Designing a minibinder against CopZ

The target is the copper resistance protein CopZ from Halomonas: MVSNLFTTSRRWIGGLAVALLTAGHAYAQDVQVTDARVSLLPGEQPGAGYFQLYNAGDEAVILVGAESDAFENVELHVSSDQDGMAHMHAVEQVEIAPGERFAFAPKGHHLMLIGRQAALEAGDEVDVRLEFSDEQRLSVTFDVVSPAAL

The starting binder: MSFAERLVEAFFEFLKNNPELAELLKSMGDEEIIELGDMVKMYVDYLRDDQGLSEEKIEKKFEEFIKEFREEFEERARRRRRRRRRRRRRRRR

Co-folded model of the target and the binder:
Amino acid sequence: MVSNLFTTSRRWIGGLAVALLTAGHAYAQDVQVTDARVSLLPGEQPGAGYFQLYNAGDEAVILVGAESDAFENVELHVSSDQDGMAHMHAVEQVEIAPGERFAFAPKGHHLMLIGRQAALEAGDEVDVRLEFSDEQRLSVTFDVVSPAAL
Amino acid sequence: MSFAERLVEAFFEFLKNNPELAELLKSMGDEEIIELGDMVKMYVDYLRDDQGLSEEKIEKKFEEFIKEFREEFEERARRRRRRRRRRRRRRRR
Repeated sequence: MVSNLFTTSRRWIGGLAVALLTAGHAYAQDVQVTDARVSLLPGEQPGAGYFQLYNAGDEAVILVGAESDAFENVELHVSSDQDGMAHMHAVEQVEIAPGERFAFAPKGHHLMLIGRQAALEAGDEVDVRLEFSDEQRLSVTFDVVSPAAL
Repeated sequence: MSFAERLVEAFFEFLKNNPELAELLKSMGDEEIIELGDMVKMYVDYLRDDQGLSEEKIEKKFEEFIKEFREEFEERARRRRRRRRRRRRRRRR
């Protein structure tokens, strides 16, 4: 019964998570990715991938694609309001200027994750490889979440 | 109001009209509710813009999605109730 008042606060030990090198930070040429998550609904619907990208380098980087073994296809998409109607479409690339922090976030840019290859649940992890125009790839671990806690 | 927005509204009305799902909504924070709506809209937009489906076909797929959502929620609720009963019975020392 008195099993774990010490584990009630997962967030209370966040400052001790020095092992973040494997948990969510990935670097390629001064590119930093944080807050990477995949949001899923029940069923076969596409998922959405979100993350923050920081270009700490001196030159622009151009994100041109992404891949994941957990999905048949991953596309770069953007949602926008045009003429009072929301539209979503694929984009071929996203340019991130030197020193820029760029968000893939709801109502904006996102990864569209199509054709799940396995059952995924909240709490799972998926690896996504971000592809840049200079042919570099950055492997990032995304946490699977569900907005309805399913 | 656009077609996609009408379906998102219909989805939330479906949640509100089902007692267990309405309790789910009460337990969610504002950001989670917004993200849920965005995910539902993204699915409708995908069917329209990427798959090129007519509104009638989208509505049919949306009804299937609603059913899947309900079934998954009900299955998870059943698993939670079974776990609670097992924990109560194990608390005898």

All structures and binding outcomes here are computed predictions, not measurements.

Would the I34K/M39E/Y46W variant hurt the binder's grip on the target? No, it is predicted to improve it, and all three replacements are carried forward. All sit in the binder's third helix. Y46 touched only target P46, whereas the larger W46 also reaches target M88, M112 and I114. E39 gives up methionine's contacts with target L40 and A48 but hydrogen-bonds to target S39 and Y50. K34 brings a positive charge near target K107, which is unlikely to help. Better hydrophobic coverage and new hydrogen bonds are plausible causes, though neither is tested alone.

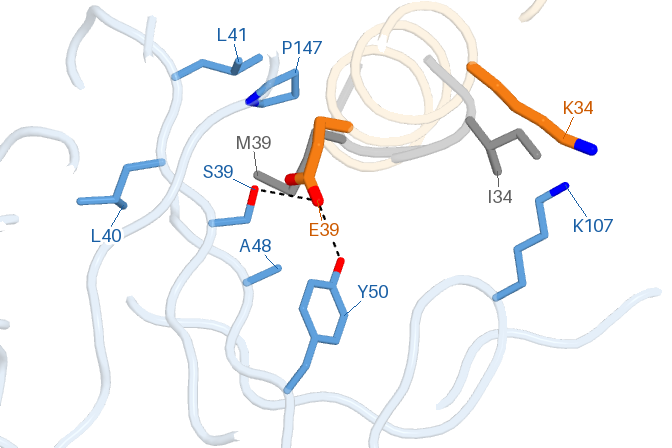
M39E and I34K near target S39, Y50 and K107, with old side chains gray, new ones orange and target residues blue. In every panel, a dashed line is a polar contact in that particular model; the discussion ignores those that don't recur across predictions.

Does E32W/D50Y/E68K leave the binder's affinity intact? No, predicted affinity drops sharply, and the best design so far stands. Binder W32 rests on target P147, Y50 replaces a repulsion from target E75 with a hydrogen bond, and K68 removes another near target E44. These look favorable, and although some packing on target A148 and L150 is lost, the contacts do not explain so large a drop.

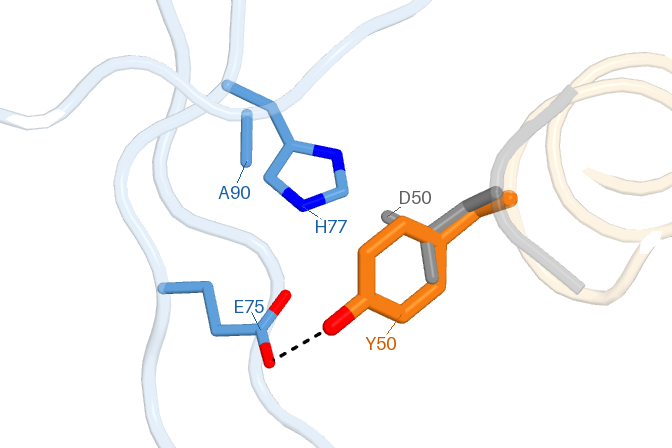
D50Y beside target E75, H77 and A90.

Does S27A/E32H/E39R reduce the binder's affinity for the target? No, computed affinity seems steady, and the replacements are not kept. Binder A27 and H32 only graze the target. R39 trades glutamate's hydrogen bonds for ones to the backbone of target S39 and P46, and lies against L41, A48 and P147. This site appears to accept either charge on a long side chain that can hydrogen-bond.

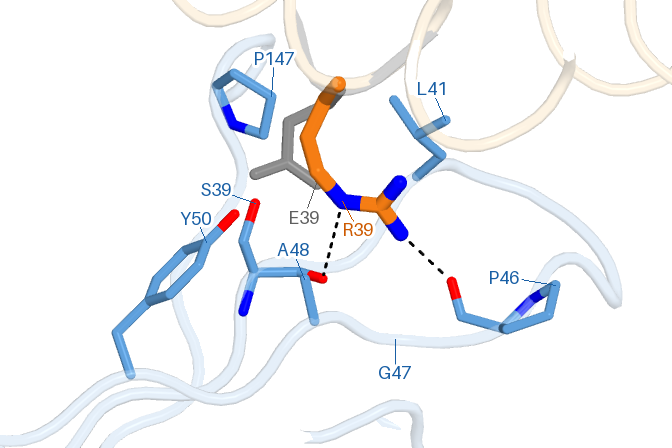
E39R among target S39, L41, P46, A48 and Y50.

Is the Y43H/D49W/R76W variant predicted to strengthen or weaken binding? It is predicted to weaken it greatly, leaving no reliable docked arrangement. Binder Y43 had rested on target Q45 and P46, D49 had hydrogen-bonded to the backbone of target M88, and R76 to that of L120 and L150. Histidine offers less ring surface and tryptophan cannot copy those charged side chains, but the blame cannot be divided.

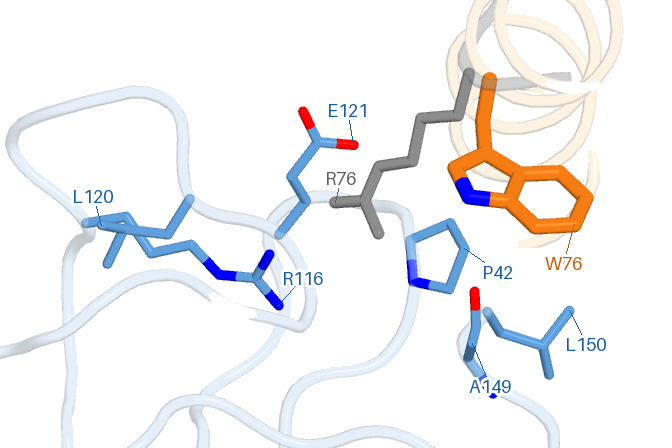
R76W laid onto the earlier design's pose, near target L120, E121 and L150.

Would the L24I/F65W/F73M variant hurt the binder's grip? Yes, it is expected to weaken binding. Binder I24 keeps leucine's contact with target L150 but loses A148. In the fourth helix, M73 still meets target L150, and W65 retains L41 and Q45 while adding a hydrogen bond to the P42 backbone. Binder W46, however, loses target I114, and E72 and R76 lose backbone hydrogen bonds. Reshaping these hydrophobic residues may disturb the fit nearby.

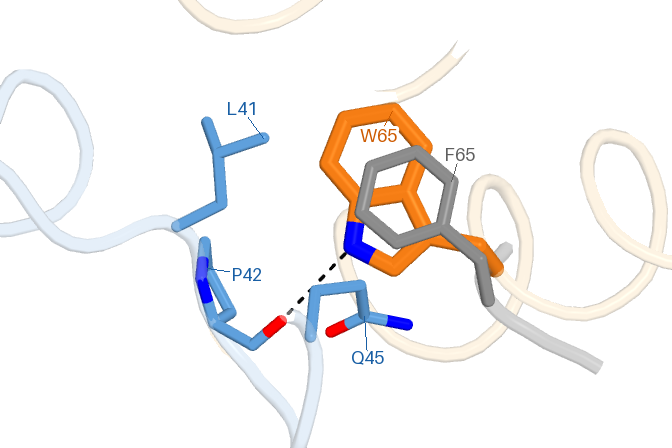
F65W beside target L41, P42 and Q45.

Does Y43F/E68M/F69S leave affinity intact? No, modelled affinity falls steeply, and no dependable complex emerges. Binder position 43 loses only a hydroxyl, and M68 removes a charge near target E44. Serine at 69, though, removes the ring that covered target P42 and L150. That is the most obvious chemical loss, but the other replacements may contribute.

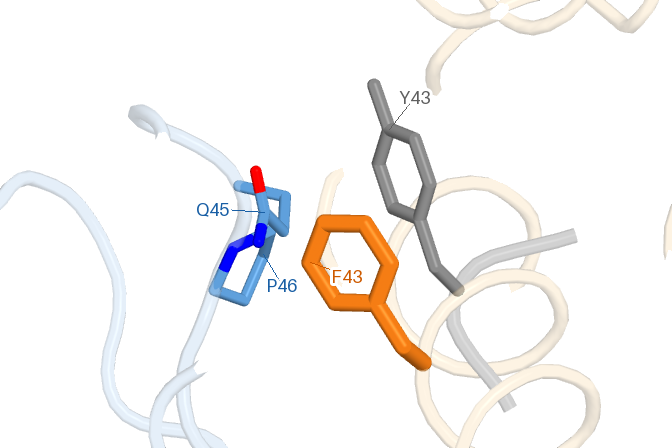
Y43F laid onto the earlier design's pose, beside target Q45 and P46.

Does D49V/F65R/E68L reduce affinity? Yes, predicted affinity decreases greatly, again without a trustworthy placement of the binder. Valine cannot make binder D49's side-chain hydrogen bond to target M88, and arginine puts a charge where binder F65 covered target L41 and Q45. Any relief L68 offers from the repulsion with target E44 is evidently insufficient.

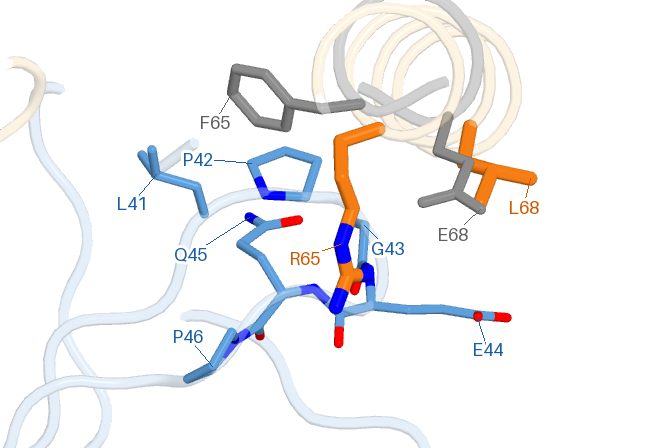
F65R and E68L laid onto the earlier design's pose, near target L41, E44 and Q45.

Is the E39I/D49A/F69D variant predicted to strengthen or weaken binding? The prediction is much weaker binding, with the binder shifting on the target. Binder I39 still touches target S39 and L41 but forms no hydrogen bonds, A49 hardly reaches target M88, and D69 keeps P42 while losing L150. Binder L24 and M28 also leave the target's C-terminal tail. Losing polar anchors and an aromatic contact together probably loosens the fit.

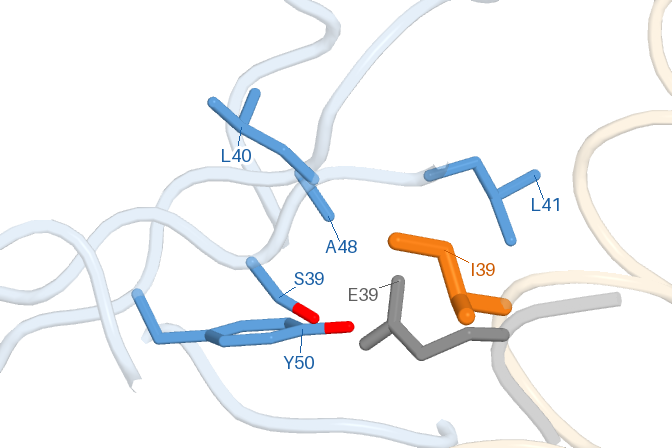
E39I beside target S39, L41 and Y50.

Would the Y43K/R48P/D49M variant hurt the binder's grip? Yes, it is predicted to weaken binding severely, with no credible docking. Lysine removes binder Y43's ring from target Q45 and P46. The other replacements remove the side chains that hydrogen-bonded to the backbone of target A86 and M88, and proline may also distort the binder's third helix.

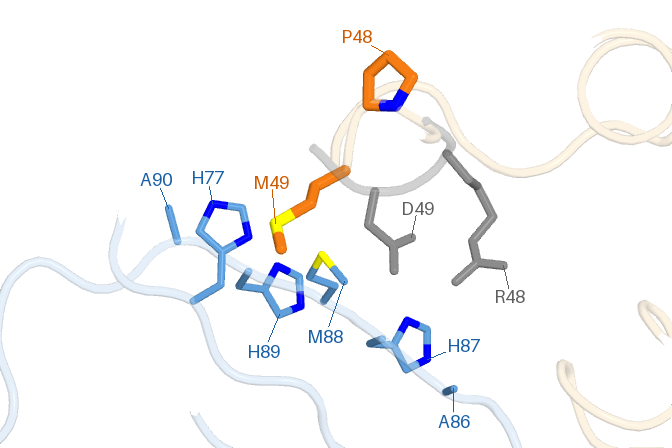
D49M and R48P laid onto the earlier design's pose, near target A86, H87 and M88.

Does V40I/F73K/R79N leave affinity intact? No, computed affinity drops. Binder I40 makes fuller contact with target L41, but K73 exchanges phenylalanine's packing on target L150 for contact and a backbone hydrogen bond with A148. N79 loses arginine's salt bridge to target E121, and binder R76 also withdraws from that region. These losses seem to outweigh the gains.

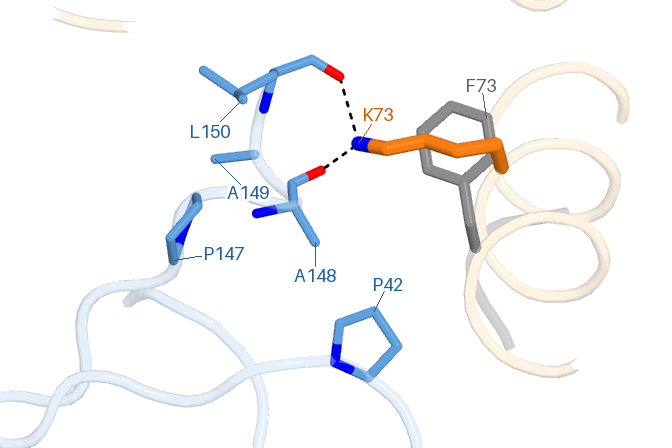
F73K near target A148, A149 and L150.

Does E39R/R76T/R80Q reduce affinity? No, predicted affinity seems steady, so the best design so far is unchanged. Binder R39 again hydrogen-bonds to the backbone of target S39 and P46, and Q80 just brushes target L150. T76 gives up arginine's contacts with target L120, E121 and L150, suggesting that these are dispensable unless the other replacements compensate.

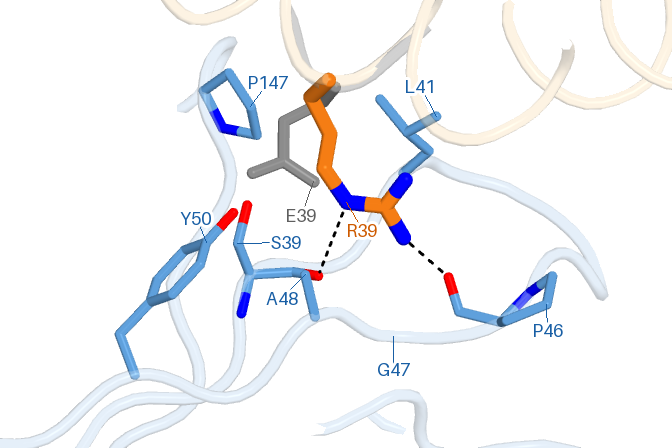
E39R near target S39, P46, A48 and Y50.

Is the S2T/M42L/D45L variant predicted to strengthen or weaken binding? It is predicted to strengthen it, and these replacements join the best design so far. Binder D45 scarcely reached target A86 and M88, whereas L45 lies against both. L42 keeps methionine's contacts with target M88, H110 and M112 but loses A48, and T2 gains a contact with target M85. Replacing a charge with leucine beside a hydrophobic patch is an appealing explanation, although the credit belongs to the set.

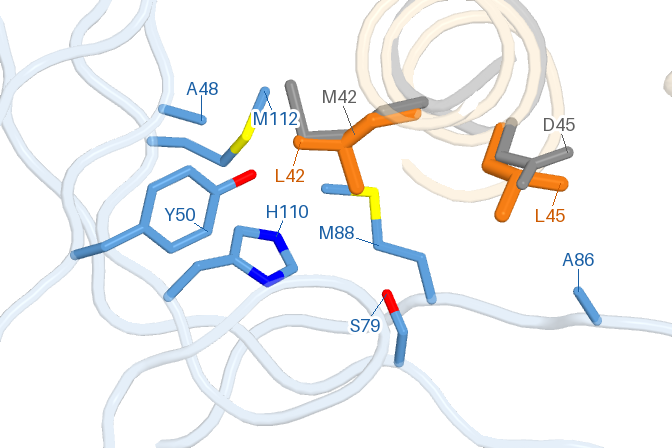
M42L and D45L near target A86, M88, H110 and M112.

Would the E32H/R90F/R91F variant hurt the binder's grip? No, modelled binding should hold steady, and the replacements are not adopted. Binder H32 meets target L150 where glutamate had grazed P147, while binder F73 and R76 lose L150, so contacts are mostly exchanged. Positions 90 and 91, near the binder's end, make no lasting target contact before or after.

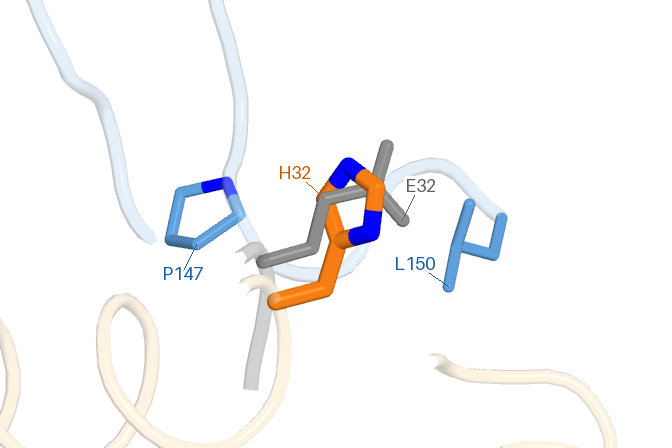
E32H beside target P147 and L150.

Does E39M/D49A/F69N leave affinity intact? No, predicted affinity drops. Binder M39 fits against target S39, L41, A48 and P147 but loses the hydrogen bond to Y50, and A49 loses the one to target M88. N69 keeps target P42 and hydrogen-bonds to the G43 backbone, yet gives up A148. The new bond apparently cannot make up for the lost ring and polar anchors.

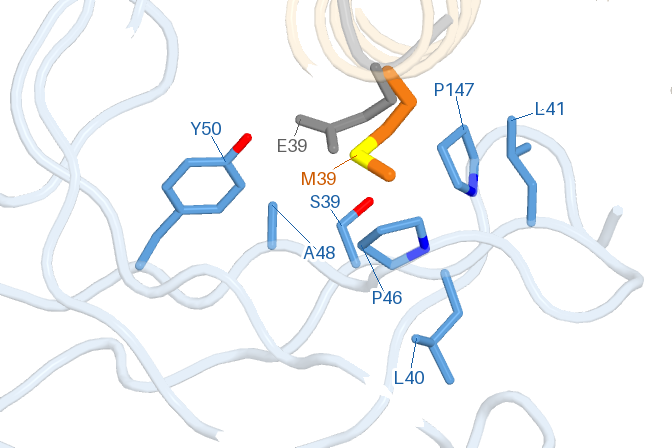
E39M among target S39, L41, A48, Y50 and P147.

Does E35A/D50E/E56K reduce affinity? No, computed affinity seems steady, and the best design so far stands. Binder position 35 only skims target P147 either way, and position 56 stays off the interface. The longer E50 adds contacts with target M88 and H89 and a hydrogen bond to the A90 backbone, but remains near the negative E75, which may offset them.

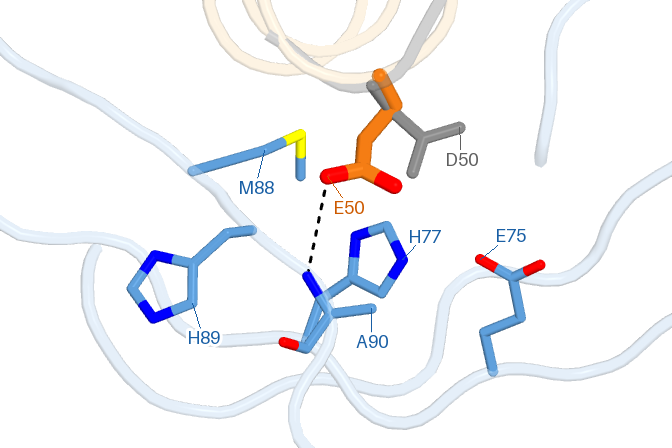
D50E near target E75, H77, H89 and A90.

The best design overall carries S2T/I34K/M39E/M42L/D45L/Y46W, and is predicted to bind far better than the start, with a confidently modelled interface: MTFAERLVEAFFEFLKNNPELAELLKSMGDEEIKELGDEVKLYVLWLRDDQGLSEEKIEKKFEEFIKEFREEFEERARRRRRRRRRRRRRRRR

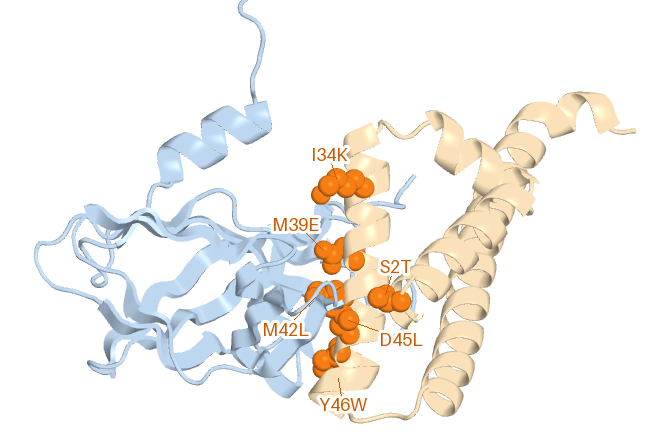
The final complex, with the target pale blue, the binder pale orange and side chains that differ from the start as orange spheres.

What does this target want from a binder? The predictions favor hydrophobic side chains on the third helix, L42, L45 and W46, covering target M88 and its neighbors A86, H110, M112 and I114. Binder position 39 appears to suit a long hydrogen-bonding residue, glutamate or arginine, near target S39. Binder D38 pairs with target K107, while R48 and D49 hydrogen-bond to the backbone of target A86 and M88. Aromatic binder residues Y43, F65, F69 and F73 cover the target's L41 to P46 loop and its tail at A148 and L150.

The predictions argue against replacing those aromatics or D49, or putting proline in the third helix, although each was changed only alongside other residues. They show no net reward for designs that remove the like charges at binder positions 50 and 68, or that add hydrophobic residues far from the interface.